Interviewer: The target is the divalent-cation tolerance protein CutA from Hyphomicrobiales: MNFIIIYTTCSSEDEAKQISKTLLDHDLIACSNILPTTLSMFKWDNNISTQNECTIFLKTIEENYDAVSVVIKENHAYERPCIISIPIKNIDKDFGEWIYKTTKNR

The starting binder is an antibody Fv: VH: QVQLVQSGAEVKKPGASVKVSCKASGYTFKYYVIHWVRQAPGQGLEWMGWIINGIGVTNYAQKVQGRVTMTADTSTSTAYMDLRSLRSDDTAVYYCARGYDYIGLDVWGQGTTVTVSS VL: DIVMTQTPLSLSVTPGQPASISCKSSQSPPVYRGYPPLYWYLQKPGQPPQLLIYEVSNRASGVPDRFSGSGSGTDFTLKISRVEAEDVGIYYCMQKGAGTLTFGQGTKVEIK

Modelled complex:
Amino acid sequence: MNFIIIYTTCSSEDEAKQISKTLLDHDLIACSNILPTTLSMFKWDNNISTQNECTIFLKTIEENYDAVSVVIKENHAYERPCIISIPIKNIDKDFGEWIYKTTKNR
Amino acid sequence: QVQLVQSGAEVKKPGASVKVSCKASGYTFKYYVIHWVRQAPGQGLEWMGWIINGIGVTNYAQKVQGRVTMTADTSTSTAYMDLRSLRSDDTAVYYCARGYDYIGLDVWGQGTTVTVSS
Amino acid sequence: DIVMTQTPLSLSVTPGQPASISCKSSQSPPVYRGYPPLYWYLQKPGQPPQLLIYEVSNRASGVPDRFSGSGSGTDFTLKISRVEAEDVGIYYCMQKGAGTLTFGQGTKVEIK
């Protein structure tokens, strides 16, 4: 069983909460960590942009990545949000069992 | 090649329900989103909601929240829109459309006319 | 809620002449890396809508280059450089919100 953290960002805490609630309600993730204040810097069109965002870390099983990604995209205010998967190399046994039991897999 | 084919026209009385089907072909249905959009006679387009076909996650427009249920059957590649407690102002052509990532609603069904009259 | 306002609501054009349709959003969409969720659709008489433009200025597959989109913030424009008979129909702008879609009221384009 492979566990992952899915990382994404969005424009507001309310949006982060709504995305997280939808994913939790459908058992696609076990938990969400929302960092309400993130200062993002990036290049776009030869300019450095600075933007206030929320960061979301989602804990789930690897097989749920595609479903989670589609839910994020459909509920996201950004047209092309960043969505990445970070593999979990080691996990506490009881915590891993909880993630597995909490998330549906068919 | 990608195609959405909808069920035929319906005539209903106020208070009844209608269920419109949308059968997909030419792509892997379960990985995509179906939107439902309606158009009253002589009026513009009104978005009703979407469903993520493979997992059944939905979101509905506020105006129809509580009266609409969107479902999908991946074994038949068919999406359904069930609208209950019909009123005369629900008279419209109902379209299904495929949501394709950031490209938008790239394929539309032919439309289903629903007439609600006393 | 997002409101999309199109102007004009009706446009009568001599064949071969340009046409321009304005779409104004009540709310600028949050944008990450410059991809505003602004779309244009054409509904020809008796047909379902068809996608013309996605993300402000990108033409959908098979759309002729006489169609162009532009704009930013809350103000967007669809231009047809030379209107042809097959371009007759109702043009809709659409903006995605967080999990929602909002269409403009439509602009009917006719040939004089």

How does it sit?

Designer: The structures and binding verdicts here are all computed, not measured. Numbering is sequential along each chain; binder residues carry VH or VL, and the others are CutA's.

CDR-H2 lies against the helix bearing A67, V70, V71 and E74. CDR-L1 covers F42 and W44 on a strand, plus loop residues A77 and Y78. Between these patches, salt bridges join VH D101 to K73, VL K96 to E79 and VL E55 to R80.

Interviewer: What happens in the first round, with VL Y39E/K96Q?

Designer: Predicted affinity falls sharply, and no reliable pose emerges. Originally the tyrosine hydrogen-bonds to E79 and the lysine pairs with its charge. Removing both partners while putting an acid nearby probably makes E79 costly to bury. The starting design remains the current lead.

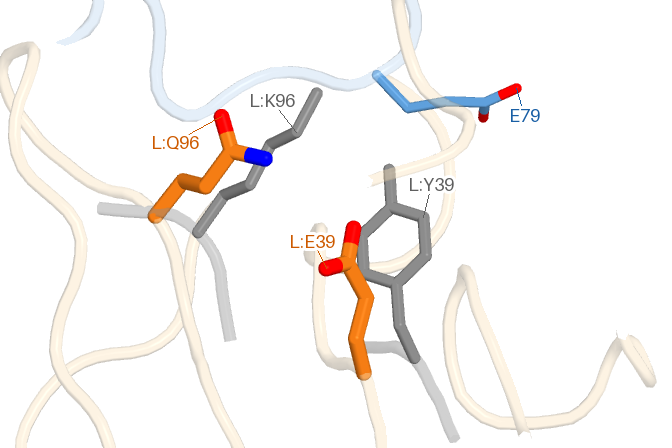
VL Y39E/K96Q beside E79, with old side chains gray, new ones orange and target residues blue. These views use one predicted model apiece and draw its polar contacts as dashes; the text follows the consensus of the predictions, so the two can differ.

Interviewer: And VL Y32H/A98G?

Designer: This pair is predicted to bind better and becomes the current lead. Histidine keeps the tyrosine's packing against F42 and Y78, while glycine in CDR-L3 trades packing on A77 for a light brush along N75 to A77. VH Y31 gains D66 and A67, though VL Y35 loses W44 and R80. The Fv may settle differently, but neither substitution can take the credit alone.

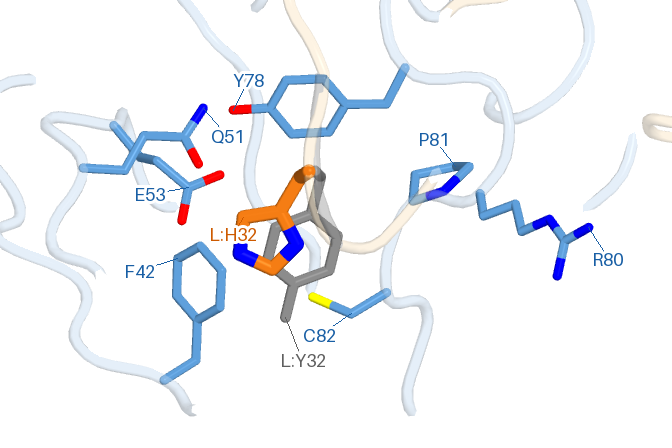
VL Y32H among F42, Q51 and Y78.

Interviewer: What does VH I55V/D101L do?

Designer: Predicted binding is weaker, so it is dropped. Valine in CDR-H2 still meets A67 and adds L28, but leucine in CDR-H3 only grazes K73, where aspartate made a salt bridge. The lost charge pair is the likelier cost.

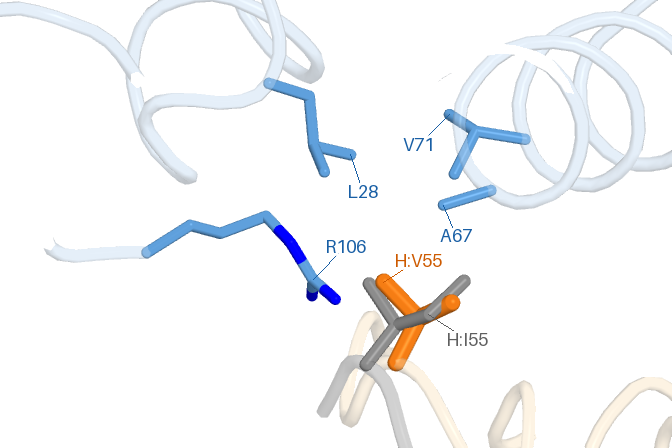
VH I55V near L28 and A67.

Interviewer: How about VH I52F/VL Y39F?

Designer: It underperforms badly in silico. The bulkier VH F52 rests on A67 and V70 instead of V70 and V71, and VH Y31 loses D66 and A67, which suggests crowding along the helix. VL F39, lacking a hydroxyl, gives up the hydrogen bond to E79. Either change could be responsible.

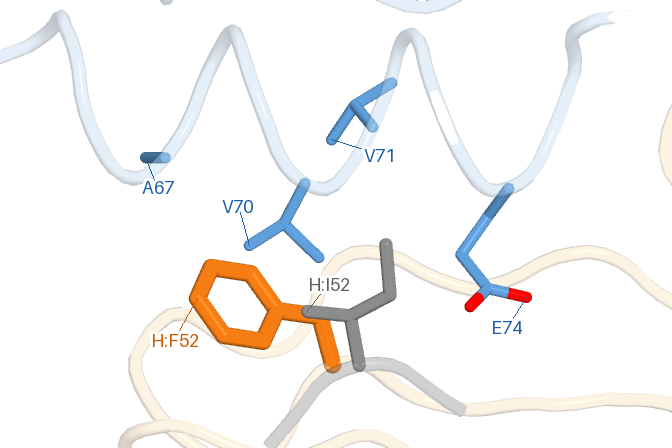
VH I52F with A67, V70, V71 and E74.

Interviewer: What comes of VH I55Y/VL G34M?

Designer: Predicted affinity is far lower. In the current lead, VH I55 sits against A67 and VL G34 skims W44. Both replacements are larger and may not fit, but the new complex is too uncertain to show a clash.

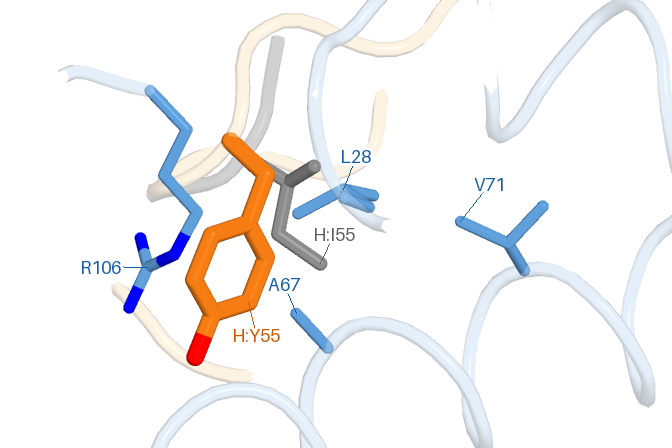
VH I55Y beside L28, A67 and V71.

Interviewer: And VH I52A/Y102R?

Designer: It is predicted to bind much worse, with no dependable placement on CutA. Alanine removes most of the side chain that covered V70 and V71, and arginine puts a positive charge where tyrosine lay against R80. Lost packing and repulsion are both plausible.

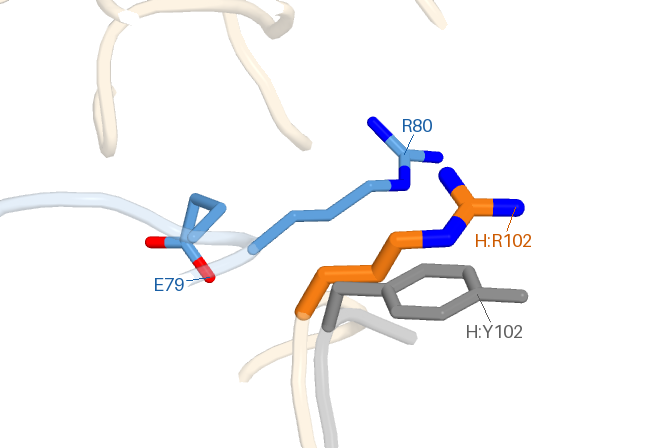
VH Y102R next to E79 and R80.

Interviewer: What about VH G99R/VL P30V?

Designer: Predicted affinity rises greatly, making this the current lead. The CDR-H3 glycine had no lasting contact, whereas arginine lies against E74 and forms salt bridges to both E74 and E79. Valine keeps the proline's contacts with A77 and Y78 but loses S11. Meanwhile VL H32 gains a hydrogen bond to Q51, VL Y35 returns to W44 and R80, and VL K96 gives up its bridge to E79. A positive charge between two acids is an attractive explanation, though the substitutions arrive together.

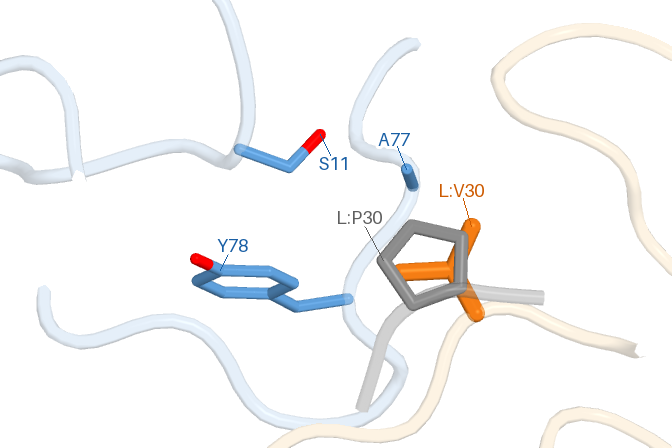
VL P30V with S11, A77 and Y78.

Interviewer: How does VH V57Y/VL G98A fare?

Designer: Predicted binding is much weaker than the current lead's. Tyrosine retains the valine's contacts with H26 and V71 and adds hydrogen bonds to T22 and N75, while alanine meets A77. However, VH R99 stops packing against E74, and VL K96 loses a hydrogen bond to that residue's backbone. The disturbance around E74 may outweigh the additions.

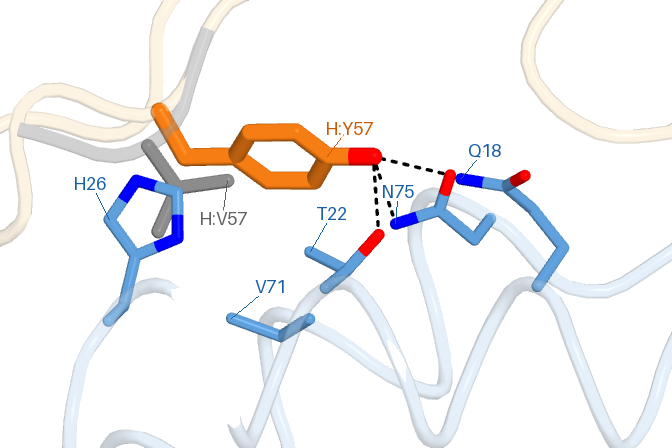
VH V57Y among T22, H26, V71 and N75.

Interviewer: And the round with VH I55H/VL R33W?

Designer: Predicted affinity falls. Histidine touches L28 and R106 rather than A67. Tryptophan covers F42 and W44 as arginine did, but the hydrogen bond to the R80 backbone disappears, and VL H32 slips off F42. Arginine may suit this spot because it offers both packing and a far-reaching hydrogen-bond donor.

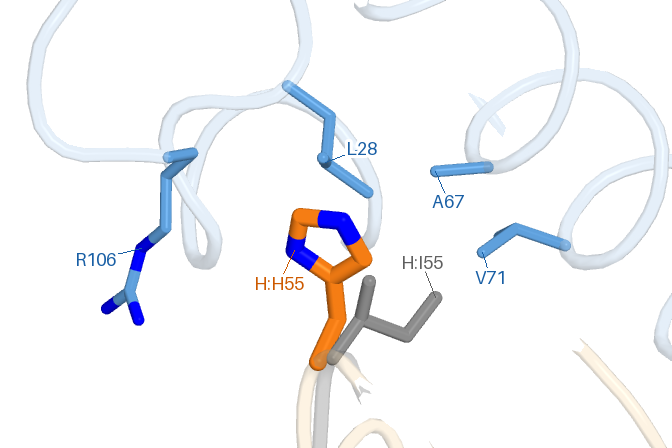
VH I55H near L28, A67 and R106.

Interviewer: What does VH N53H/VL G98A bring?

Designer: Predicted affinity is about the same, so the current lead stays. Neither residue at VH 53 consistently reaches CutA. Alanine packs against A77, which glycine only brushed, while the bonds from VH R99 to E79 and VL K96 to E74 vanish. Gains and losses may cancel.

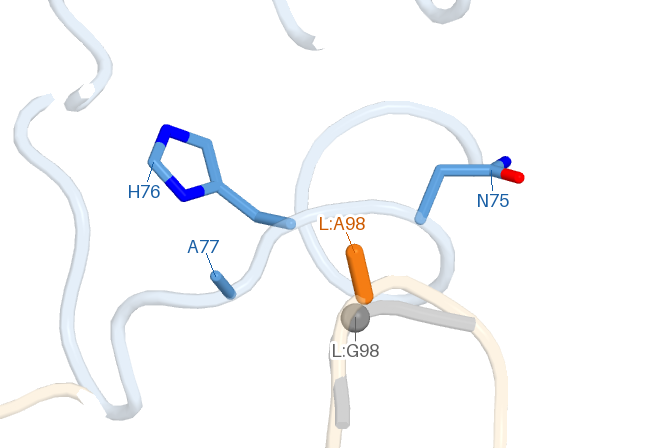
VL G98A beside N75, H76 and A77.

Interviewer: How about VL G34M/Y35D?

Designer: That design underperforms in silico. Methionine reaches R80, where glycine merely skimmed W44, but aspartate abandons the tyrosine's packing on both. A short acid seems a poor replacement for a broad ring here, even with R80's positive charge nearby.

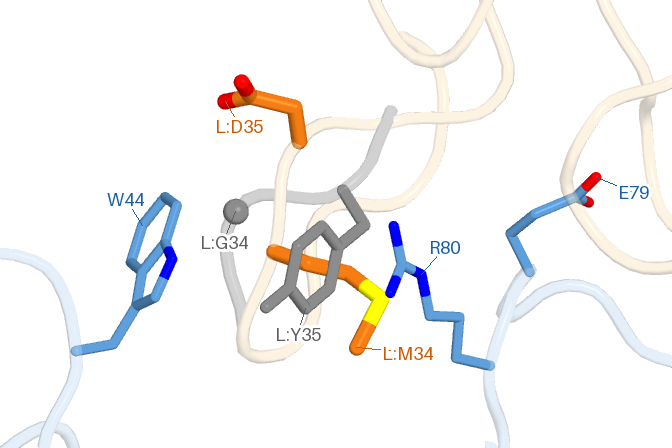
VL G34M/Y35D with W44, E79 and R80.

Interviewer: And VH I55G/V57K?

Designer: Predicted affinity falls steeply, leaving no trustworthy pose. The original residues cover A67, H26 and V71. Removing one side chain and charging the other presumably spoils this largely nonpolar patch.

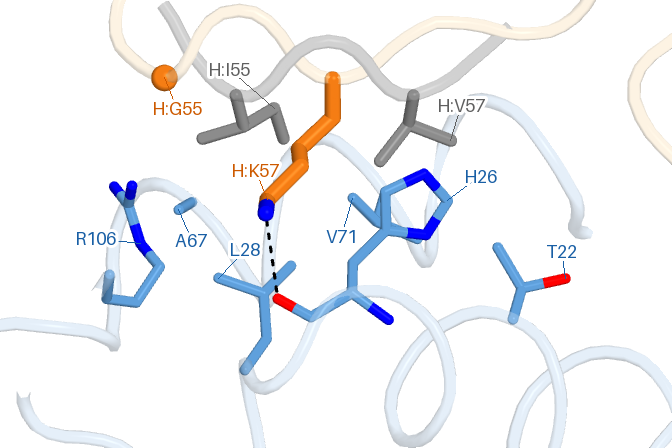
VH I55G/V57K near H26, A67 and V71.

Interviewer: What happens with VL V30N/E55Q?

Designer: It is predicted to bind worse. Asparagine still touches A77 and Y78, though it is more polar than valine. In CDR-L2, glutamine removes a negative charge close to E79 but sacrifices the salt bridge to R80, and the bridge from VH D101 to K73 also goes. Those pairings may be worth more than the relief from repulsion.

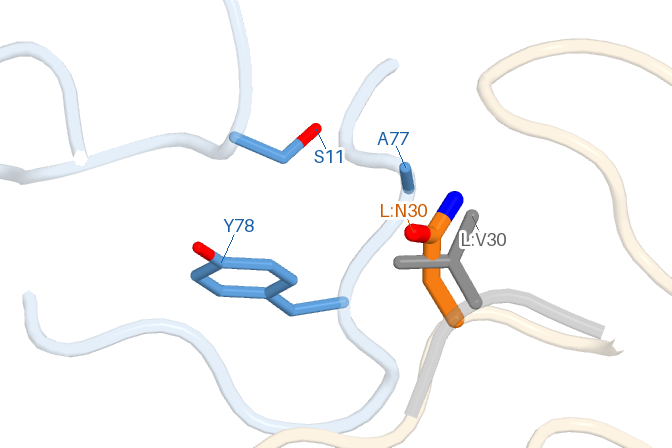
VL V30N alongside S11, A77 and Y78.

Interviewer: What about VL P36I/G98A?

Designer: Predicted binding is essentially unchanged, and the pair is not kept. Like proline, isoleucine at VL 36 makes no stable contact. Alanine again meets A77, and VL G99 gains a backbone hydrogen bond with N75, perhaps offsetting the lost bonds from VH R99 to E79 and VL K96 to E74.

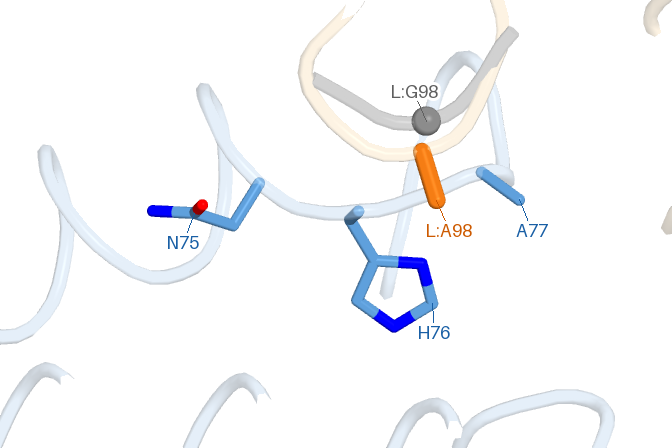
VL G98A with N75, H76 and A77.

Interviewer: And VL K96R/G98A?

Designer: Predicted affinity holds roughly level, so the current lead stands. Lysine hydrogen-bonds to the backbone of E74 and H76; arginine uses that of H76 and Y78 and bridges to E79, apparently an even trade. Alanine rests on A77. Since VL G98A appears in three neutral pairs, VH V57Y is the likelier cause of the earlier large drop.

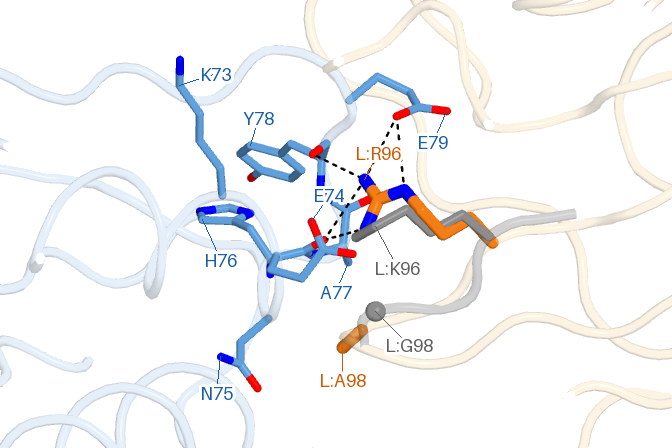
VL K96R/G98A along target residues K73 to E79.

Interviewer: Which design is best overall?

Designer: The one carrying VH G99R and VL P30V/Y32H/A98G, whose predicted binding is far stronger than the start's, with a confidently modelled interface: VH: QVQLVQSGAEVKKPGASVKVSCKASGYTFKYYVIHWVRQAPGQGLEWMGWIINGIGVTNYAQKVQGRVTMTADTSTSTAYMDLRSLRSDDTAVYYCARRYDYIGLDVWGQGTTVTVSS VL: DIVMTQTPLSLSVTPGQPASISCKSSQSPVVHRGYPPLYWYLQKPGQPPQLLIYEVSNRASGVPDRFSGSGSGTDFTLKISRVEAEDVGIYYCMQKGGGTLTFGQGTKVEIK

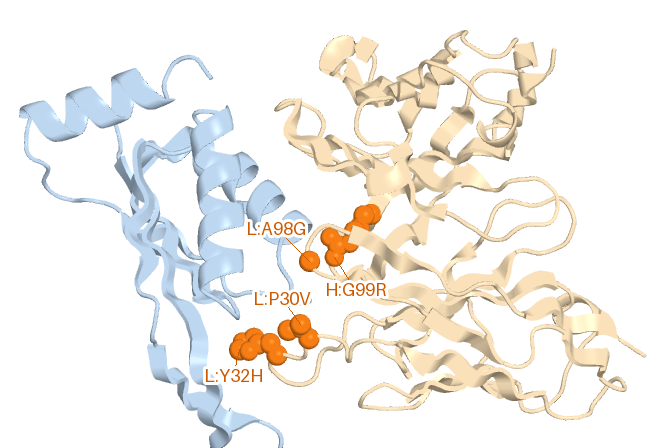
The whole final complex, with CutA pale blue, the binder pale orange and side chains that differ from the start as orange spheres.

Interviewer: So what does this target want from a binder?

Designer: Substitutions come in pairs here, so individual preferences are inferred. The predictions favor positive charge and hydrogen-bond donors around E74 and E79: arginine at VH 99, tyrosine at VL 39, and lysine or arginine at VL 96. They also favor acids at VH 101 and VL 55, facing K73 and R80.

On the helical face, they favor branched nonpolar side chains at VH 52, 55 and 57. Across F42, W44, Y78 and R80, they favor packing from VL V30, VL H32, VL R33, VL Y35 and VH Y102.

The things to avoid are rings or drastic truncations at those three CDR-H2 positions, an added acid beside E79, and trading established salt bridges or hydrogen bonds for bulk. Extra contacts alone do not guarantee higher predicted affinity.